# Minibinder design against VapC20

The target is the bacterial 23S rRNA-specific endonuclease VapC20.

Target sequence: MKAFTDTSAWIALVDANDINHPLASHLWKLLISHGWSIFTTNYVLVETIAILQRRYGMSVVATFLQGLAPVQIGWISQELHTRGLNRFLHEHRRRLSLVDCTSFEFMLHEGIDFAYAFDDHFREFGFQLIREHNIHANTPPSSGGGL

Starting binder sequence: EEEEEEEEEEEEEEEEALAKWLKDMKPALAAFVKIVKQLLAEVEEVKSSEDEEDEEEKEEAIESILQQISVIYNFNKSMFGDAFEKMLRLLLKQ

Predicted complex (target, then binder):
């Protein structure tokens, strides 16, 4: 199973002061123990790094980057950028970022249905937010899994 | 019988996924220790600074460094879960 990680989830994981930190940490442990593949994009990383650098500085940024070793980083192509930009301009909403729009286009292109995020835009645009019930429901059938 | 075998197989698969993750993340834990050691050395440099004029600036610099260490520690705890402290102790004894 594949999960796309948004800036809101990276920040919640890194920053213990984030209101979503307890839930983010819990869901992360479940994703890892259930063998989910974790994706993000270079655009999400640019946004996340800028926030972390401003809040805490370069040591926190370096630590965050070290934590990405097993994460699959999608590089936004010119095609995905253009699709994301077109969606961004069409939606014309101050709170919907270009990063969000390119994330949606990346997820569609890669066939990723689940967003690890605390930004409701992902649900609004037809993706499922990672929550405990999604992780358990999408684990391969175990003992008693059949009828 | 069959149900018990399937539960046991599922638990083994979860243990293998977690073990693989922790093995892949071991270099990140080593990097965490190195970064924390560097930050602690910066604290010592601030304390021994010949800048006589502003003890308040020294204190603020130290607090900022300690905040960075706290954030880094909590992030690694989130990433590694309950195994974090055990792995950290083993790494620090090397």
């Amino acid at each position: 199973m594949k999960a796309f990680t948004d800036t809101s989830a990276w920040i919640a994981l890194v920053d213990a002061n984030d209101i979503n930190h307890p839930l983010a940490s819990h869901l992360w442990k479940l994703l890892i123990s259930h063998g989910w593949s974790i994706f993000t994009t270079n655009y999400v990383l640019v946004e996340t790094i800028a926030i972390l650098q401003r809040r805490y500085g370069m040591s926190v940024v370096a630590t965050f980057l070290q934590g990405l070793a097993p994460v699959q980083i999608g590089w936004i192509s010119q095609e995905l950028h253009t699709r994301g930009l077109n969606r961004f301009l069409h939606e014309h909403r101050r709170r919907l970022s270009l990063v969000d729009c390119t994330s949606f286009e990346f997820m569609l292109h890669e066939g990723i249905d689940f967003a690890y995020a605390f930004d409701d835009h992902f649900r609004e645009f037809g993706f499922q937010l990672i929550r405990e019930h999604n992780i358990h429901a999408n684990t391969p059938p175990s003992s008693g899994g059949g009828l | 019988e069959e149900e018990e075998e399937e539960e046991e197989e599922e638990e083994e698969e979860e243990e293998e996924a977690l073990a693989k993750w922790l093995k892949d993340m071991k270099p990140a834990l080593a990097a965490f220790v190195k970064i924390v050691k560097q930050l602690l050395a910066e604290v010592e440099e601030v304390k021994s600074s010949e800048d006589e004029e502003d003890e308040e600036e020294k204190e603020e610099a130290i607090e900022s460094i300690l905040q960075q260490i706290s954030v880094i520690y909590n992030f690694n705890k989130s990433m590694f879960g309950d195994a974090f402290e055990k792995m950290l102790r083993l790494l620090l004894k090397q």

All structures and binding changes here come from computation, and none is measured.

## Along the binder's first and second helices

Does changing binder glutamate 14 to glutamine give a stronger or weaker binder than the starting design, our baseline?

Prediction: Neither; it binds about equally. In the first helix, Glu14 grazes target Ser33 and His34, while the uncharged Gln14 rests against Ser33. Binder Glu6 loses contact with target Ser142. The baseline stays.

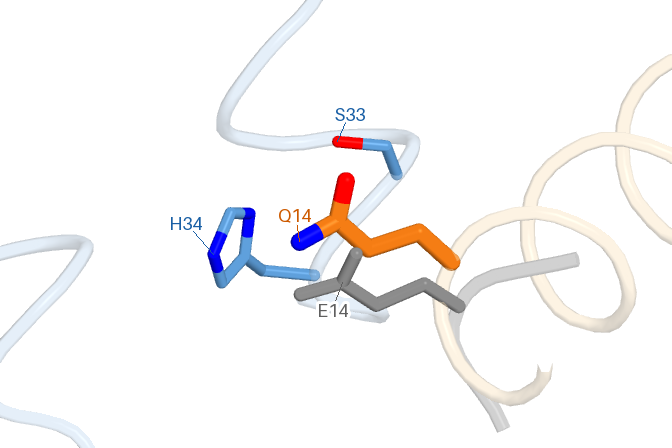
Binder glutamate 14 to glutamine beside target Ser33 and His34, with the old side chain gray, the new one orange and target residues blue. Dashes in these pictures mark polar contacts in a single prediction; some don't hold up in repeat predictions, and the text doesn't count them.

Could changing isoleucine 72 to histidine and methionine 79 to isoleucine boost affinity?

Prediction: No, binding likely falls sharply. In the second helix, Ile72 lies against target Ser59, Val60 and Thr63, and Met79 against target Trp28 and Gly67. The variant has no reliable bound structure. A polar ring or a branched side chain may fit poorly here, but neither can be blamed alone.

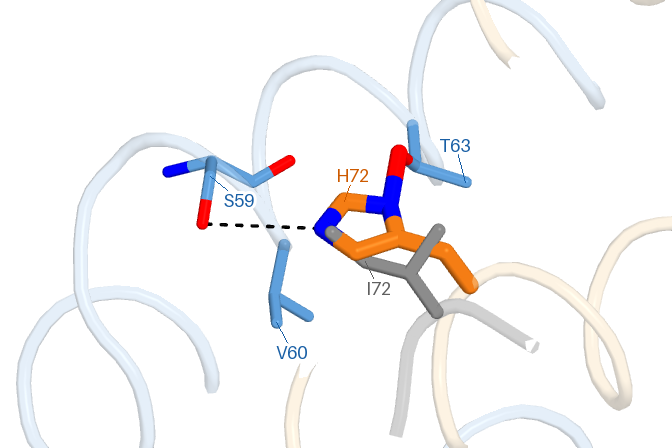
Binder isoleucine 72 to histidine, with target Ser59, Val60 and Thr63.

Would you expect changing isoleucine 35 to threonine to destabilise the complex?

Prediction: No, stability likely stays level. Ile35 only brushes target Ser59, Ala62 and Thr63, and Thr35 still brushes Ser59 and Thr63. Such light contact probably leaves little to lose. The baseline stays.

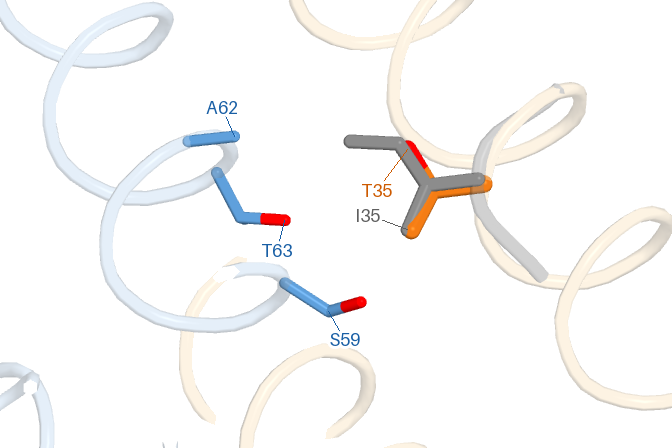
Binder isoleucine 35 to threonine, with target Ser59, Ala62 and Thr63.

Does changing methionine 25 to lysine and alanine 31 to serine improve, impair or maintain binding?

Prediction: It likely impairs it severely. Met25 sits against target Gly67 and Pro70, and Ala31 against target Gln66. Afterwards the binder cannot be placed with confidence. Both replacements make nonpolar contact residues polar, and burying lysine's charge could be especially costly.

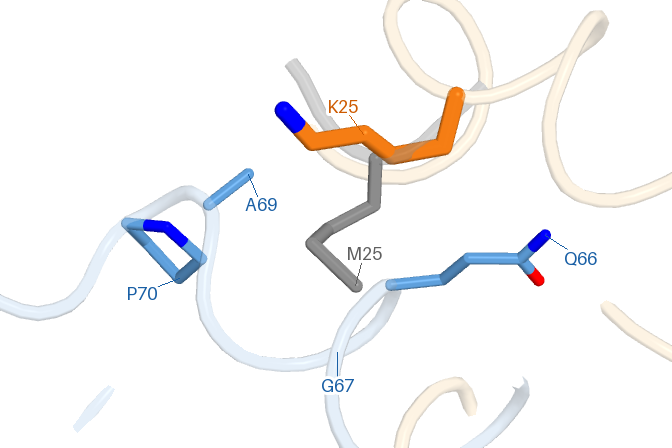
Binder methionine 25 to lysine, with target Gln66, Gly67, Ala69 and Pro70.

Which better describes the alanine 31 to phenylalanine variant: stronger than the baseline, or weaker?

Prediction: Stronger. Ala31 reaches only target Gln66, whereas Phe31 also covers Ala62 and Thr63. Binder Ile35 settles against target Ser59 as well. The ring appears to bury helix surface that a methyl group cannot reach. This variant becomes the baseline.

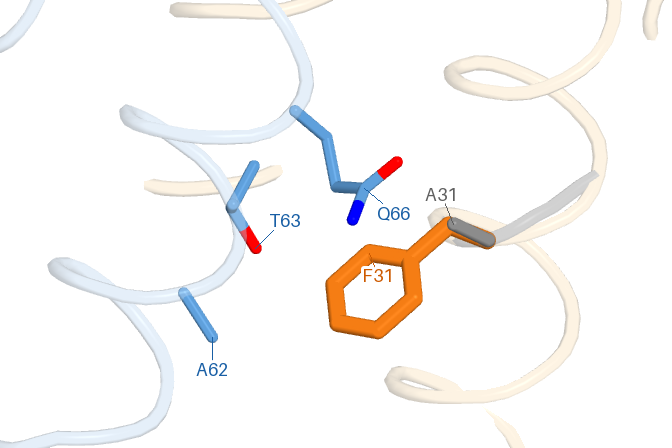
Binder alanine 31 to phenylalanine, with target Ala62, Thr63 and Gln66.

## Around the target's Tyr56, Thr63 and Trp28

Could changing glutamate 6 to tyrosine, glutamine 67 to glutamate and aspartate 82 to tyrosine raise affinity?

Prediction: No, it likely reduces binding. Tyr6 gains contact with target Ser143, and Glu67 still meets target Tyr56. Asp82, in the third helix, grazes target Lys29, but Tyr82 has no lasting partner. Binder Glu14 also loses its contact with target Ser33 and hydrogen bond to His34. These losses may outweigh the gain, and the baseline stays.

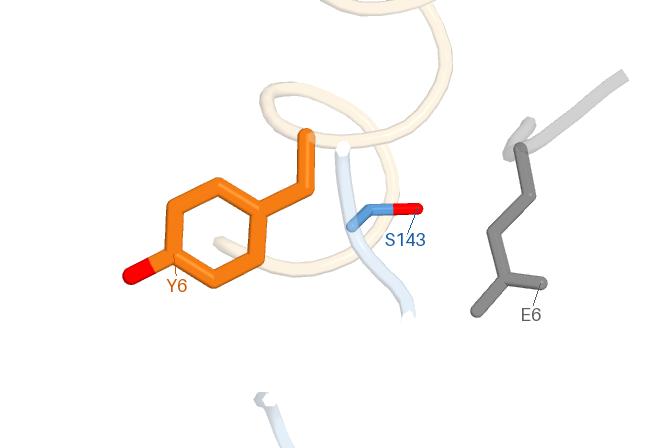
Binder glutamate 6 to tyrosine near target Ser143, with the old binder laid onto the new pose.

Would changing glutamate 14 to glutamine, isoleucine 72 to serine and serine 78 to alanine destabilise the complex?

Prediction: No, the complex is likely stabilised. Ser72 gives up isoleucine's contacts with target Ser59 and Val60 but hydrogen bonds to Thr63. Binder Gln68 now reaches target Tyr56 and bonds to the Ser59 backbone, perhaps because serine leaves room.

Ala78 loses serine's hydrogen bond to target Ser25, while Gln14 keeps a bond to target His34. Gln14 made little difference alone earlier, which points tentatively to the other replacements. All three enter the baseline.

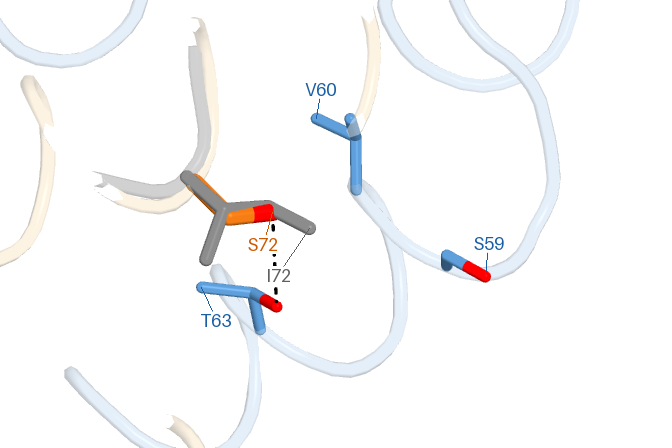
Binder isoleucine 72 to serine, with target Ser59, Val60 and Thr63.

Estimate whether changing proline 27 to alanine and methionine 79 to leucine improves, impairs or maintains binding.

Prediction: It likely improves it. Leu79 keeps methionine's contacts with target Trp28 and Gly67, including a hydrogen bond from its own backbone to Trp28, and adds target Leu13. Binder Gln68 gains contact with target Gly57 and Ser59, although binder Trp21 loosens from target Trp28 and Ile32.

Position 27 skims target Gln66 either way. Leucine may fill the hydrophobic patch better, and removing proline may steady the first helix. Both are carried forward.

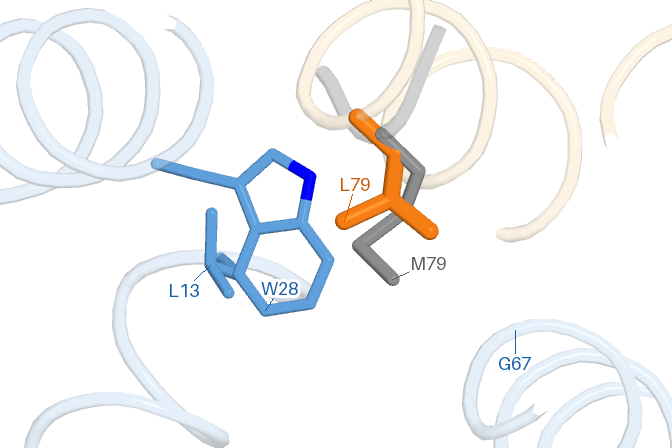
Binder methionine 79 to leucine, with target Leu13, Trp28 and Gly67.

Is the variant with tryptophan 21 to glutamine, glutamine 67 to isoleucine and valine 71 to methionine stronger or weaker than the baseline?

Prediction: Weaker. Ile67 loses glutamine's contact with target Tyr56. Met71 keeps target Val14, Tyr56 and Val60 and adds Asp15, while Gln21 meets target Ile32 more closely than tryptophan does. Binder Ile35 and Gln68 slip from target Ser59 and Gly57, respectively. A poorer fit around Tyr56 may offset the additions.

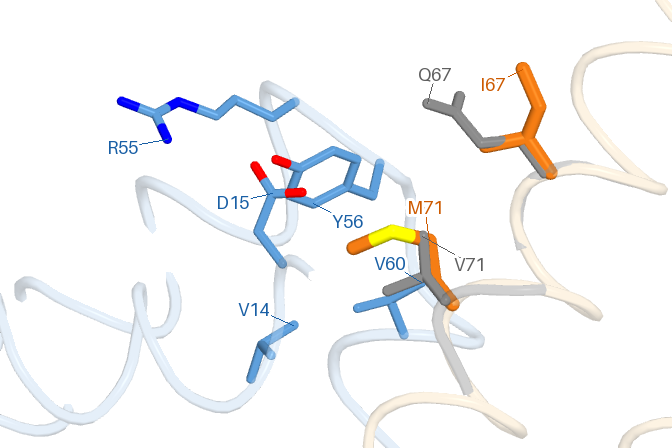
Binder valine 71 to methionine and glutamine 67 to isoleucine, with target Val14, Asp15, Arg55, Tyr56 and Val60.

Could changing glutamate 10 to arginine, phenylalanine 31 to valine and asparagine 74 to arginine strengthen binding?

Prediction: No, it likely weakens it. Val31 retains target Gln66 but loses Ala62 and Thr63, much like the original alanine. Arg74 meets target Ala16 as asparagine does, and Arg10 loses a faint contact with target Ser142. Removing the ring is the likeliest cause, given its earlier effect alone.

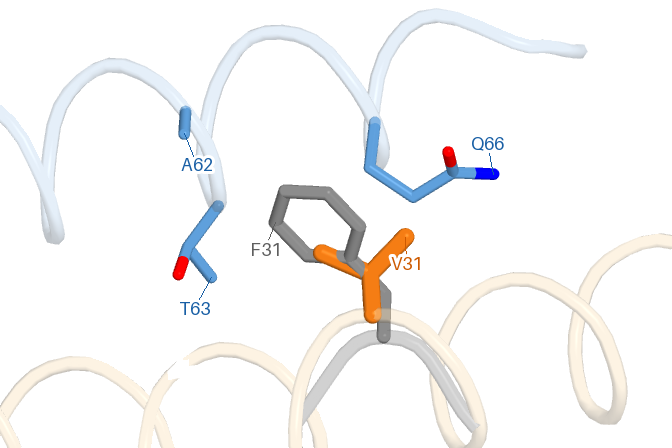
Binder phenylalanine 31 to valine, with target Ala62, Thr63 and Gln66.

Would you expect changing glutamine 67 to tyrosine and serine 72 to tyrosine to destabilise the complex?

Prediction: Yes, likely by a wide margin. In the baseline, Gln67 leans on target Tyr56 and Ser72 bonds to target Thr63. The variant yields no dependable binding arrangement. With the earlier histidine, this suggests position 72 lacks room for a ring, though neither ring is tested alone.

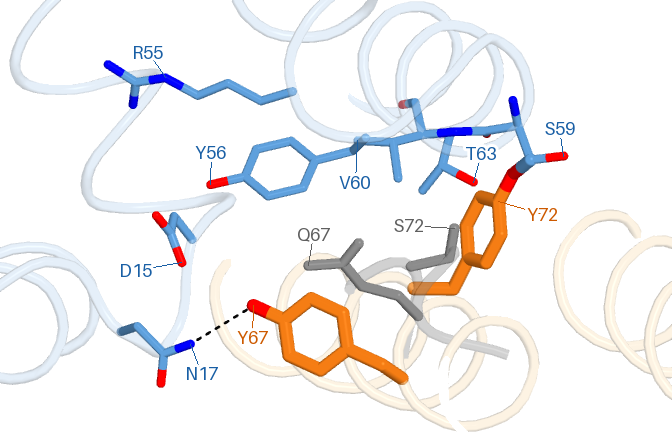
Binder serine 72 to tyrosine and glutamine 67 to tyrosine, with target residues including Tyr56, Ser59, Val60 and Thr63.

## The hydrophobic patch and the interface edges

Does changing phenylalanine 75 to tyrosine improve, impair or maintain binding?

Prediction: It likely maintains it. Both rings nestle among target Leu13, Val14, Thr63 and Phe64. Tyrosine adds a hydrogen bond to the Phe64 backbone, but binder Leu79 loses target Gly67. The bond may only repay the cost of burying a hydroxyl. Phe75 stays.

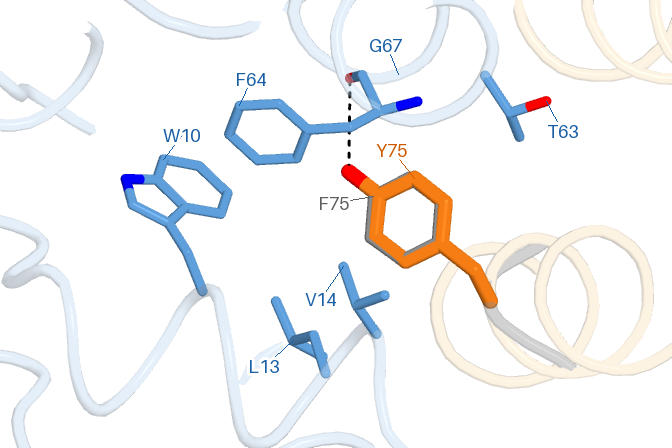
Binder phenylalanine 75 to tyrosine, with target residues including Leu13, Val14, Thr63 and Phe64.

Does changing glutamate 12 to lysine, isoleucine 35 to leucine and phenylalanine 75 to tyrosine give a stronger or weaker binder?

Prediction: Neither; it binds comparably. Position 12 has no stable target contact either way, and Leu35 takes over isoleucine's contact with target Ser59. Tyr75 keeps the same neighbours, this time without the hydrogen bond. Binder Gln68 gains a bond to target Ser59, while binder Leu79 again loses target Gly67. The baseline stays.

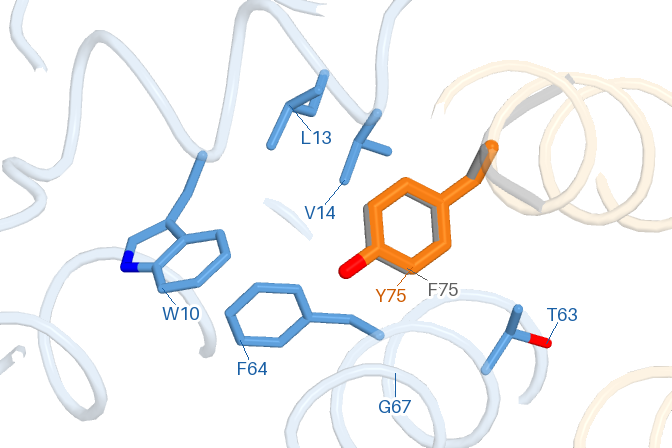
Binder phenylalanine 75 to tyrosine in the combined variant, with target residues including Leu13, Val14, Thr63 and Phe64.

Could changing leucine 18 to aspartate boost affinity?

Prediction: No, binding likely stays level. Neither side chain makes lasting contact with the target, which probably explains why such a different chemistry is tolerated. Leu18 stays.

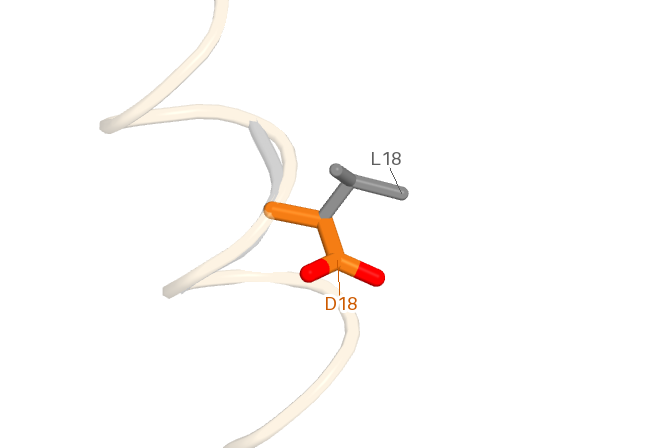
Binder leucine 18 to aspartate, with no target residue near enough to draw.

Would changing glutamate 15 to phenylalanine, leucine 29 to alanine and isoleucine 35 to leucine destabilise the complex?

Prediction: No, stability likely holds. Positions 15 and 29 stay clear of steady target contact, and Leu35 still meets target Ser59. Binder Gln68 gains a bond to that serine, while binder Phe31 and Leu79 lose target Thr63 and Gly67, respectively. These shifts seem to cancel, and the baseline stays.

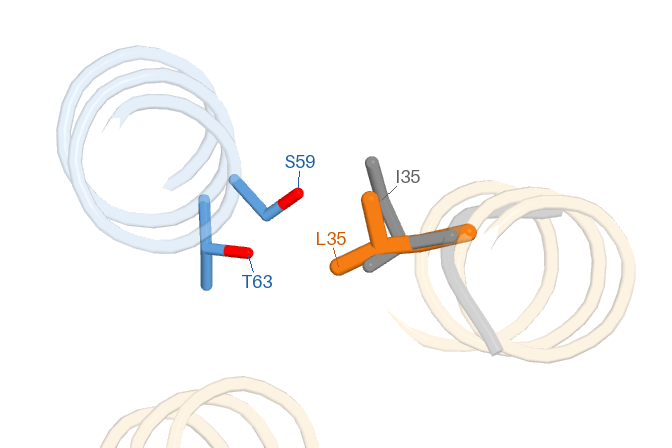
Binder isoleucine 35 to leucine, with target Ser59 and Thr63.

Estimate how changing lysine 20 to arginine, aspartate 24 to phenylalanine and asparagine 76 to histidine affects binding.

Prediction: It likely impairs it. Lys20 and Asp24 graze target Ala69 and Pro70. Arg20 loses that touch, while Phe24 presses against both and Gly67. Position 76 skims target Thr63 throughout. Binder Trp21 regains target Ile32, but binder Ile35 and Leu79 lose target Ser59 and Gly67, respectively. The new ring may disturb existing packing, though the contacts do not settle the cause.

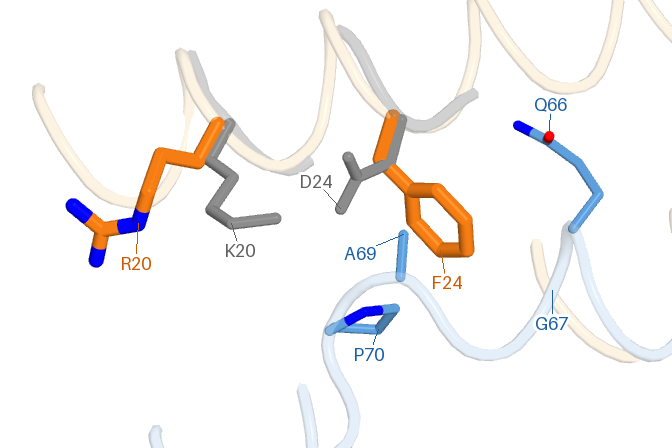
Binder aspartate 24 to phenylalanine and lysine 20 to arginine, with target Gln66, Gly67, Ala69 and Pro70.

Which better describes the serine 70 to lysine variant: stronger than the baseline, or weaker?

Prediction: Neither; it binds about equally. Neither residue engages the target steadily, so the added charge seems to find no partner. Binder Ile35 loses target Ser59 with little apparent effect. The baseline stays.

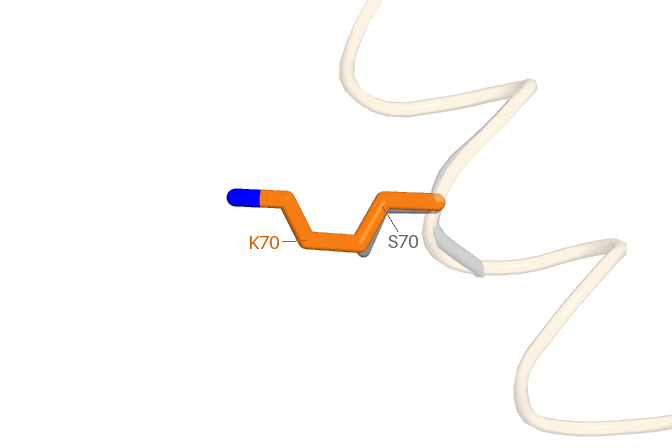
Binder serine 70 to lysine, with no target residue near enough to draw.

## The whole interface

The best design carries Gln14, Ala27, Phe31, Ser72, Ala78 and Leu79. It is predicted to bind far better than the start, with a confidently modelled interface.

Final binder sequence: EEEEEEEEEEEEEQEEALAKWLKDMKAALAFFVKIVKQLLAEVEEVKSSEDEEDEEEKEEAIESILQQISVSYNFNKALFGDAFEKMLRLLLKQ

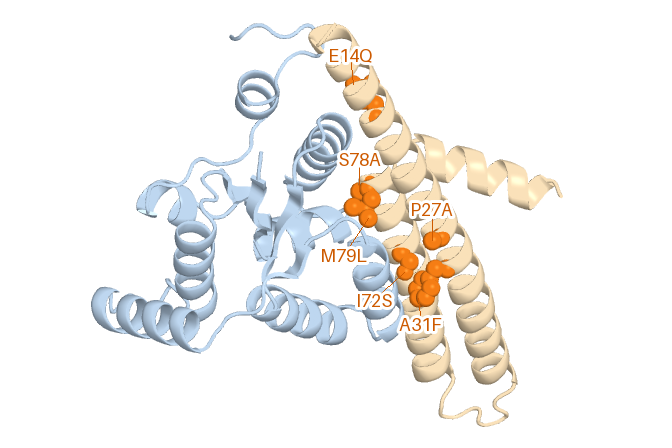
The final complex, with the target pale blue, the binder pale orange and side chains that differ from the start as orange spheres.

The predictions favor an aromatic ring at binder position 31, covering target Ala62, Thr63 and Gln66. They also favor hydrophobic packing from the second helix: Val71 against target Val14, Tyr56 and Val60, phenylalanine or tyrosine at 75 against target Leu13, Val14, Thr63 and Phe64, and Leu79 against target Leu13, Trp28 and Gly67.

Alongside this packing, they favor a small hydrogen-bonding residue at binder position 72, facing target Thr63, and glutamines at 67 and 68 near target Tyr56, with Gln68 bonding to the target's backbone. Binder Ile35 and Leu39 rest on target Ser59, and position 35 tolerates threonine or leucine.

The predictions discourage rings at binder position 72, replacing Gln67, shrinking Phe31, and making positions 25 and 31 polar together, although each warning comes from combined replacements. Changes away from the target, as at 18 and 70, offer no predicted gain.